# Nanobody design against a cyanobacterial ChrR-like cupin

The target was a ChrR-like cupin domain-containing protein from Cyanophyceae.

Target sequence: MIYKDIFKQGYDYQALAWSPFREGVEIHKLYGADSGAEAALLKYEVGAKVPRHTHAGFEHIFILEGTQSDQNGTYEAGTLVINSPSTNHDVYSKDGCVVLIIWEKPVVMEN

Starting nanobody, numbered sequentially along the chain: EVQLVESGGGLVQPGGSLRLSCAASDYTLSNYQVGWYRQAPGKGREFVAAILSGGDTVYADSVKGRFTISRDNSKNTVYLQMNSLRAEDTAVYYCAAGKGVFPDFEYWGQGTQVTVSS

Here is the predicted structure of the unmutated complex.
């Protein structure tokens, strides 16, 4: 499976096939493994939030477009965020964003 | 319709043990994250423990070392072994099942009461 030019400026993320993921967030799944690992693109609507969750494995977030925030700061396009096992955060996107995300393991929702 | 059924709750003295069960009738739970959540009167629901689709386990800090979650695929059942119970563990315990890396729990049980009291 090849996604040519996906990191290039001006890539048309809207042309991808998007499915509902959770409130305010859509997903374009890249792969899933029997281990529970998954990679996907996520598209956040303006003002979308993701509830606090705990990382059971490493989570890699590449900000491709727009901005994403958590309790540690605001991340612009071109940023790689790495969340270590046992850490938690809640996520907010004031202006919307598109990210590439890789989970070693599923997350656990705090409530 | 698929239902999750919790069982094994009851009244127990501090320091005692209980084993909760979460069983499904129409779903193979082995492909699901199964989580235990609890809610005490007047409080919000809180996470207790989960067994992930890949088999890894996660625990809230308040129960680490005391509670053990496990899965028996031959019985399509997830267990929560609760040892060294304390008064603050008193709550209704719910199991929930969901798929994927960010599970939206589609299936919840009706809950089983755990009361820890002398």
């Amino acid at each position: 499976m090849i996604y040519k030019d996906i990191f290039k400026q001006g890539y048309d993320y809207q042309a991808l096939a998007w499915s509902p993921f959770r409130e305010g967030v859509e997903i374009h799944k890249l792969y899933g493994a029997d281990s529970g690992a998954e990679a996907a693109l996520l598209k956040y609507e303006v003002g979308a939030k993701v509830p606090r969750h705990t990382h059971a494995g490493f989570e890699h977030i590449f900000i491709l477009e727009g901005t994403q925030s958590d309790q540690n700061g605001t991340y612009e396009a071109g940023t790689l965020v790495i969340n270590s096992p046992s850490t938690n955060h809640d996520v907010y996107s004031k202006d919307g964003c598109v990210v590439l995300i890789i989970w070693e393991k599923p997350v656990v929702m705090e409530n | 319709e698929v239902q999750l059924v919790e069982s094994g709750g009851g009244l127990v003295q501090p320091g005692g043990s209980l084993r909760l069960s979460c069983a499904a009738s129409d779903y193979t739970l082995s492909n699901y994250q199964v989580g235990w959540y609890r809610q005490a009167p007047g409080k919000g629901r809180e996470f207790v423990a989960a067994i992930l689709s890949g088999g890894d386990t996660v625990y809230a800090d308040s129960v680490k070392g005391r509670f053990t979650i496990s899965r028996d695929n031959s019985k399509n059942t997830v267990y929560l072994q609760m040892n060294s119970l304390r008064a603050e563990d008193t709550a209704v315990y719910y199991c929930a099942a969901g798929k994927g890396v960010f599970p939206d729990f589609e299936y919840w049980g009706q809950g089983t009461q755990v009361t820890v009291s002398s």

All structures and binding effects described here were computed rather than measured.

## Ser53Thr + Phe102Met

The binder was changed by Ser53Thr + Phe102Met, and predicted binding was enhanced. In CDR3, Phe102 had rested against the target's Phe21, Val50, His53, Val107 and Met109. Methionine kept these partners and added packing and a backbone hydrogen bond with target Arg22, while the binder's Val101 gained target Phe21.

A flexible side chain may have fitted this largely hydrophobic patch better than a rigid ring. Thr53 in CDR2 made no lasting contact, although its contribution could not be separated. This mutant became the reference.

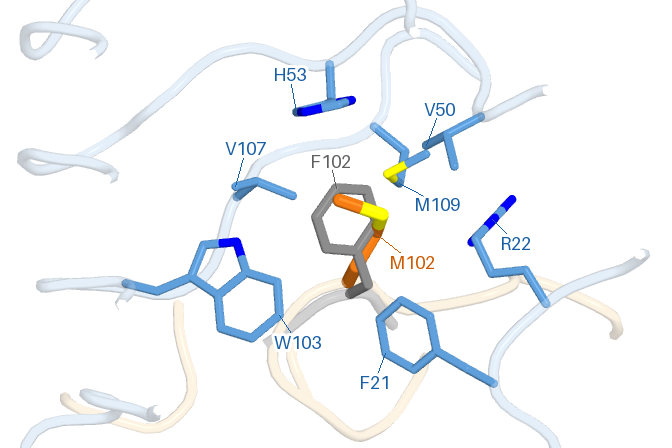
Phe102Met, with the old side chain gray, the new one orange and target residues blue, including Phe21, Arg22, His53 and Met109. These views use one predicted model apiece and draw its polar contacts as dashes; the text counts only contacts that most of the models share.

## Gln33Ile + Met102Gly

With Gln33Ile + Met102Gly installed, the nanobody was predicted to be far inferior to the reference, and no reliable complex emerged. Gln33 in CDR1 had hydrogen-bonded to the backbone of target Val107, which an isoleucine side chain cannot do. Glycine removed the binder's cover for the hydrophobic patch. Either loss might have sufficed.

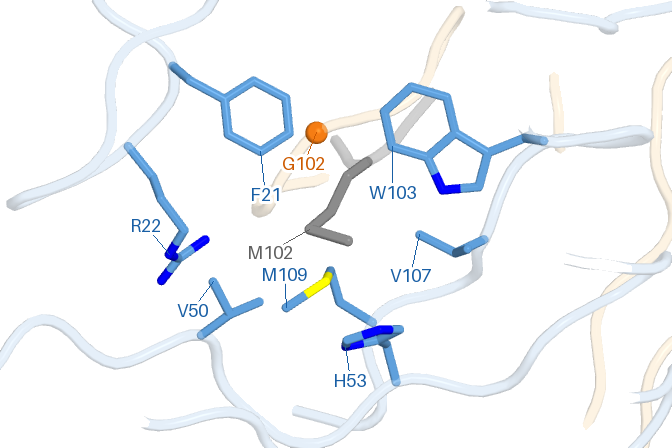
Met102Gly beside target Phe21, Val50, His53 and Val107.

## Val101Gly + Phe105Ile

Predicted binding after Val101Gly + Phe105Ile deteriorated sharply, and the binder could not be placed with confidence. Its Val101 had packed against target Phe21, Glu38, Trp103 and Pro106, with a main-chain hydrogen bond to target Val107. Binder Phe105 had leaned on target Met109. Both changes removed nonpolar surface, and glycine may also have loosened CDR3.

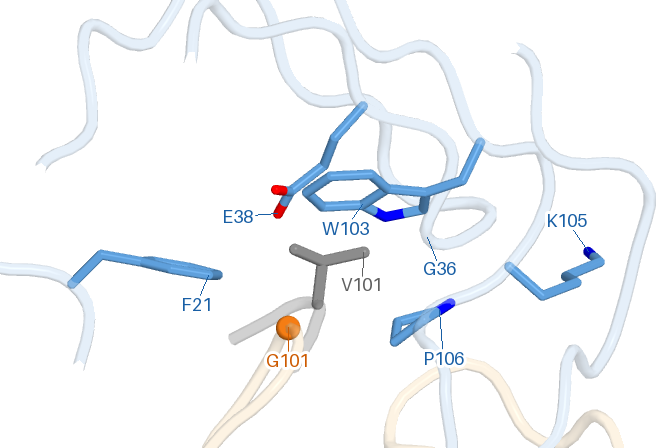
Val101Gly among target Phe21, Glu38, Trp103 and Pro106.

## Met102Phe + Pro103Gly

Met102Phe + Pro103Gly brought a severe predicted impairment, leaving the binding mode uncertain. Phenylalanine had been accommodated in the starting design, which cast suspicion on the glycine. The binder's Pro103 had only grazed target Arg22, Val107 and Met109, so its value may have lain in holding CDR3 in shape.

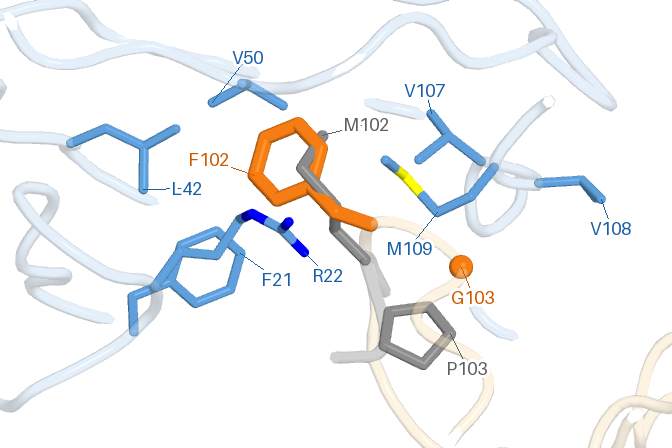
Met102Phe + Pro103Gly near target Phe21, Arg22, Val107 and Met109.

## Ala50Leu + Asp56Leu

Carrying Ala50Leu + Asp56Leu, the mutant was expected to be a much poorer binder and had no dependable docked structure. In the reference's CDR2, Ala50 sat against target Val108, and Asp56 formed a salt bridge with target Lys105. Leucine may have been too bulky at the first site, and it removed the charge at the second.

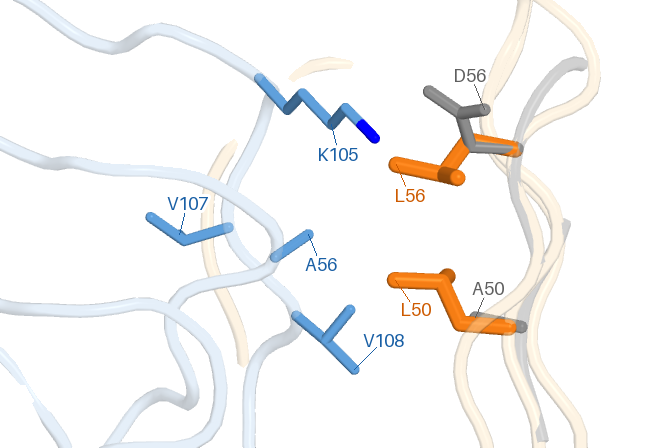
Ala50Leu + Asp56Leu laid onto the reference pose, with target Ala56, Lys105, Val107 and Val108.

## Thr28Asp + Met102Phe

Modelled binding after Thr28Asp + Met102Phe deteriorated. Binder residue 28, in CDR1, had no persistent contact in either form. Phe102 reached the same target residues as methionine but lacked the backbone hydrogen bond to Arg22, and binder Val101 lost target Phe21.

This reversal supported a preference for methionine, though an effect of the added charge remained possible. Because this mutant still docked, it also pointed to Pro103Gly as the more damaging change in Met102Phe + Pro103Gly.

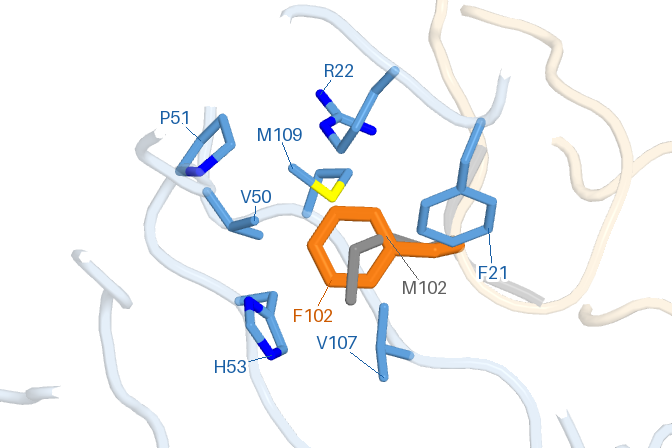
Met102Phe against target Phe21, Arg22, Val50, His53 and Met109.

## Asp56Ser + Val101Ile

The changes Asp56Ser + Val101Ile were followed by a large loss of predicted binding. Serine gave up the charge that had paired with target Lys105, while isoleucine added one carbon beside target Trp103 and Pro106. Without a trustworthy model of the complex, the two effects could not be told apart.

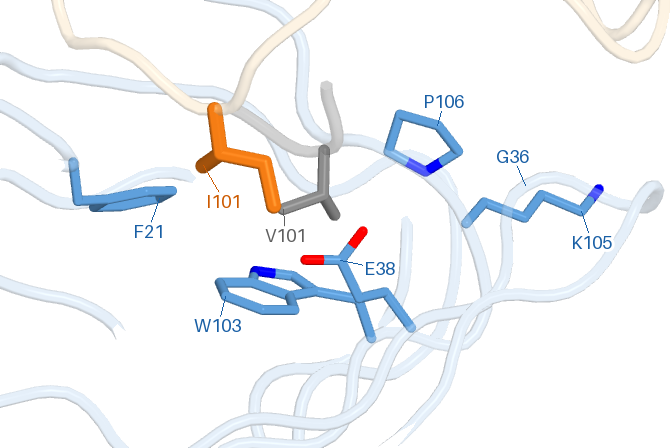
Val101Ile laid onto the reference pose, with target Phe21, Glu38, Trp103 and Pro106.

## Gly100Asp + Asp104Tyr

With Gly100Asp + Asp104Tyr in place, the binder was computed to be far inferior and found no clear position on the target. Its Gly100 had lain at the edge of target Pro106, perhaps with little room for a side chain. Its Asp104 had formed a salt bridge with target Arg22 in the starting design but only brushed it in the reference. Such light contacts did not explain so large a loss.

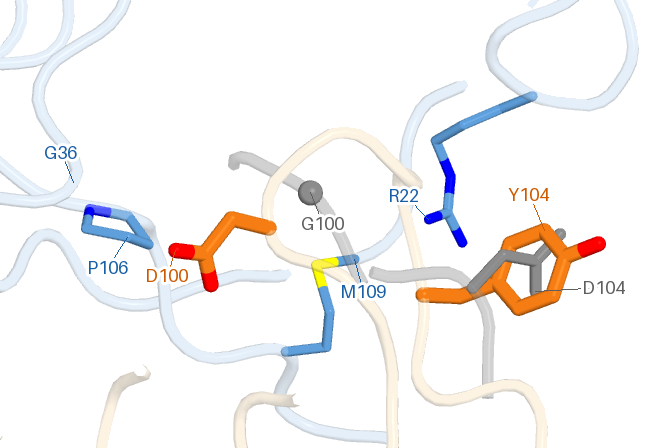
Gly100Asp + Asp104Tyr laid onto the reference pose, with target Arg22, Gly36, Pro106 and Met109.

## Gly100Ala + Asp104Glu

Predicted binding after Gly100Ala + Asp104Glu fell steeply, again without a credible complex. These CDR3 changes each added just one carbon and preserved the negative charge near target Arg22. The loop may have needed a backbone conformation available to glycine, the shorter reach of aspartate, or both.

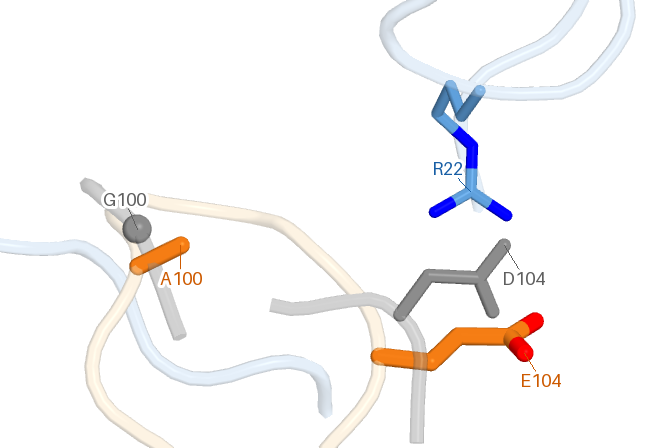
Gly100Ala + Asp104Glu with target Arg22.

## Leu52Arg + Val101Trp

The binder received Leu52Arg + Val101Trp, and the prediction was a major impairment with no settled binding mode. Leu52 in CDR2 had lightly touched target Ala56, Pro106 and Val108, a nonpolar setting that probably suited arginine poorly. Tryptophan may have overfilled the space that valine occupied beside target Phe21 and Trp103.

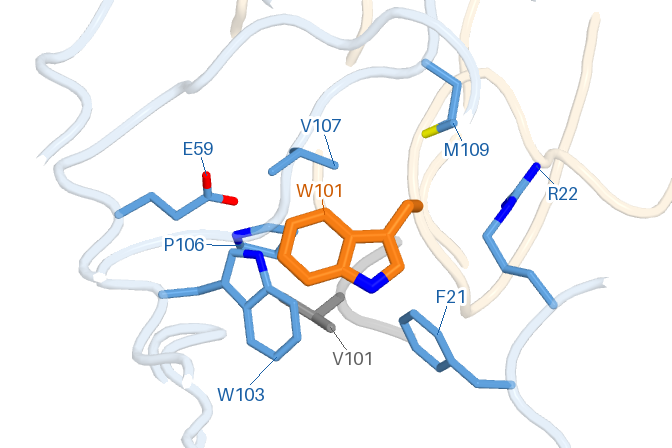
Val101Trp laid onto the reference pose, with target Phe21, Trp103, Pro106 and Val107.

## Met102Val + Asp104Glu

With Met102Val + Asp104Glu, the nanobody was predicted to bind far less well, and its new contacts could not be established. Short, branched valine probably could not span the target patch from Phe21 to His53 as methionine had. Glutamate near target Arg22 had appeared in an earlier unfavorable pair, however, and remained equally suspect.

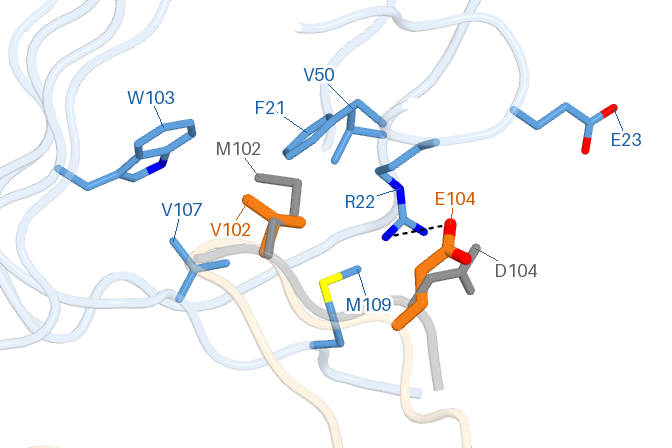
Met102Val + Asp104Glu near target Phe21, Arg22, Val50 and Met109.

## Leu52Met + Met102Leu

Computed binding after Leu52Met + Met102Leu deteriorated greatly, and the docking became unreliable. Both positions stayed hydrophobic, so shape seemed to matter. Branched leucine may have fitted poorly among target Phe21, Val50 and His53, or binder Leu52 may have mattered more than its marginal contacts suggested.

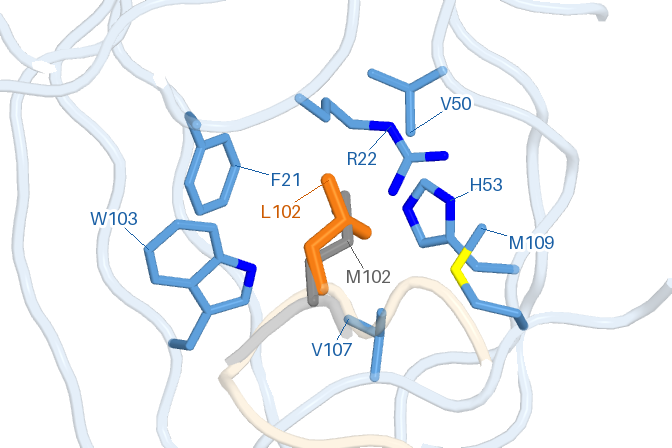
Met102Leu among target Phe21, Arg22, Val50, His53 and Val107.

## Val58Tyr + Met102Asn

Val58Tyr + Met102Asn led to severely impaired binding in the prediction, with no convincing complex. Val58 in CDR2 had packed against target Val108, where tyrosine may have been too large. Asparagine offered the hydrophobic patch a short polar amide, which is costly to bury without hydrogen-bonding partners.

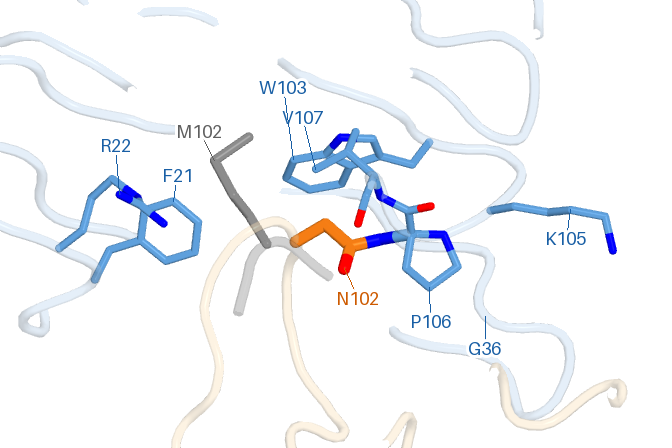
Met102Asn with target Phe21, Arg22, Trp103 and Val107.

## Val101Ile + Phe105Tyr

With Val101Ile + Phe105Tyr installed, the mutant was predicted to be a superior binder. Ile101 retained valine's packing against target Phe21, Glu38, Trp103 and Pro106 and its backbone bond to target Val107, perhaps filling the space more fully. Tyr105 only skimmed target Val108 and Met109, whereas phenylalanine had packed against Met109. Elsewhere, binder Val58 gained target Thr54.

Neither change could be credited alone, but isoleucine was evidently tolerated, suggesting that serine had driven the loss in Asp56Ser + Val101Ile. This mutant became the reference.

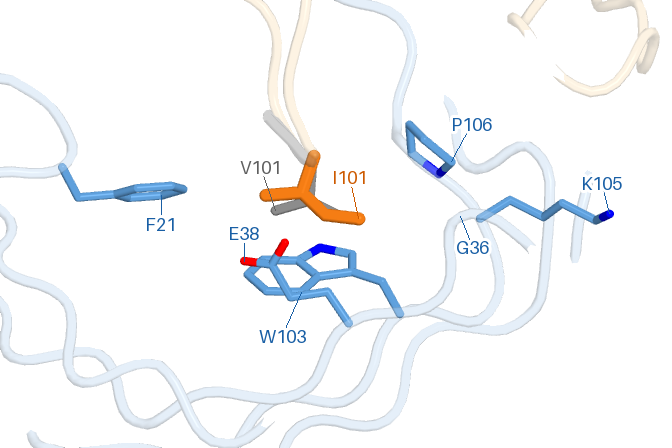
Val101Ile beside target Phe21, Glu38, Trp103 and Pro106.

## Ile101Tyr + Asp104Glu

Expected binding after Ile101Tyr + Asp104Glu dropped far below that of the reference, and no bound arrangement was well supported. Like tryptophan, tyrosine may have been too large for the site by target Trp103 and Pro106. Yet every mutant containing Asp104Glu had fared badly, so the ring could not take sole blame.

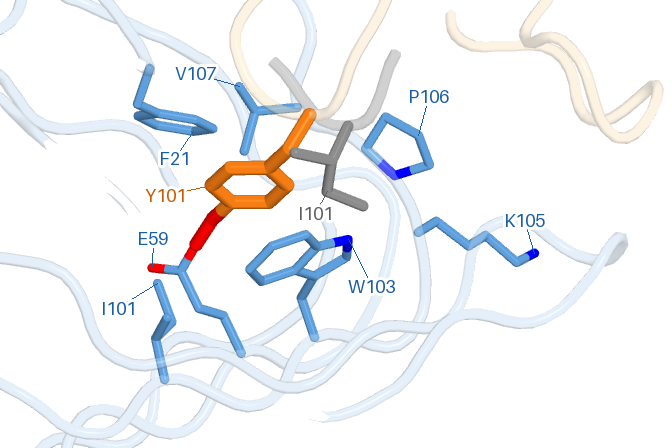
The binder's Ile101Tyr near target Phe21, Glu59, Trp103 and Pro106.

## Gly54Asp + Asp56Leu

The binder was changed by Gly54Asp + Asp56Leu, and enhanced binding followed in the prediction. In CDR2, Gly54 had made no stable contact, but Asp54 took over the salt bridge to target Lys105 from Asp56. Leu56 settled against target Ala56.

The loop thus kept its charge pair and gained a nonpolar contact. The earlier loss with Ala50Leu + Asp56Leu may therefore have reflected crowding at binder position 50 or the lack of a replacement acid. Both new changes were kept.

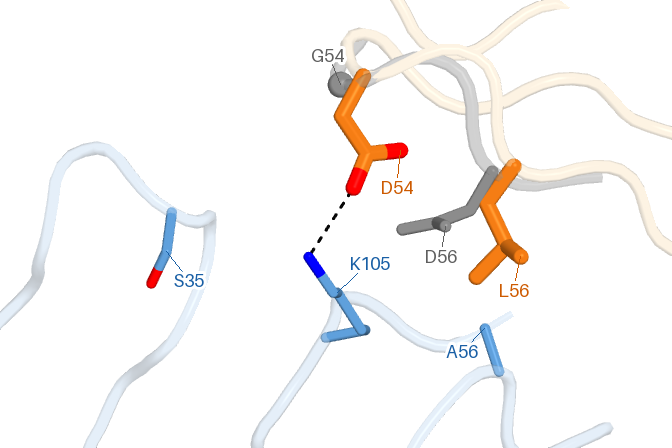
Gly54Asp + Asp56Leu with target Ser35, Ala56 and Lys105.

## Ser53Thr + Gly54Asp + Asp56Leu + Val101Ile + Phe102Met + Phe105Tyr

The best design combined these changes and was predicted to bind far better than the starting nanobody, with moderate confidence in its modelled interface.

Final sequence: EVQLVESGGGLVQPGGSLRLSCAASDYTLSNYQVGWYRQAPGKGREFVAAILTDGLTVYADSVKGRFTISRDNSKNTVYLQMNSLRAEDTAVYYCAAGKGIMPDYEYWGQGTQVTVSS

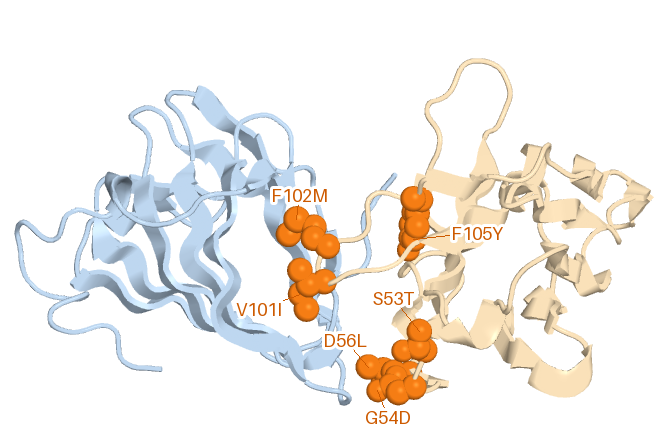
The final complex, with the target pale blue, the binder pale orange and side chains differing from the start as orange spheres.

## What the predictions favored

The predictions favored a binder that gripped the target's C-terminal stretch from Lys105 to Asn111, partly through its backbone. Binder Gln33 and Ile101 hydrogen-bonded to target Val107, while framework Tyr37 and Phe47 bonded to target Met109 and Glu110, respectively. The binder's Phe47 and its compact Ala50 and Val58 surrounded target Val108.

In CDR3, the preferred side chains were a medium, branched aliphatic at 101 and a long, flexible methionine at 102. In CDR2, they included an acid within reach of target Lys105, with the best result from Asp54 alongside a nonpolar Leu56.

Mutants fared poorly with glycine or aromatics at binder position 101, replacements for Met102, added bulk at 50 or 58, or no acid facing target Lys105. The same held for changes to binder Gln33, Leu52, Gly100, Pro103 and Asp104, although most of these touched the target only lightly. Every mutant carried two changes, so these cautions remained inferences from pairs.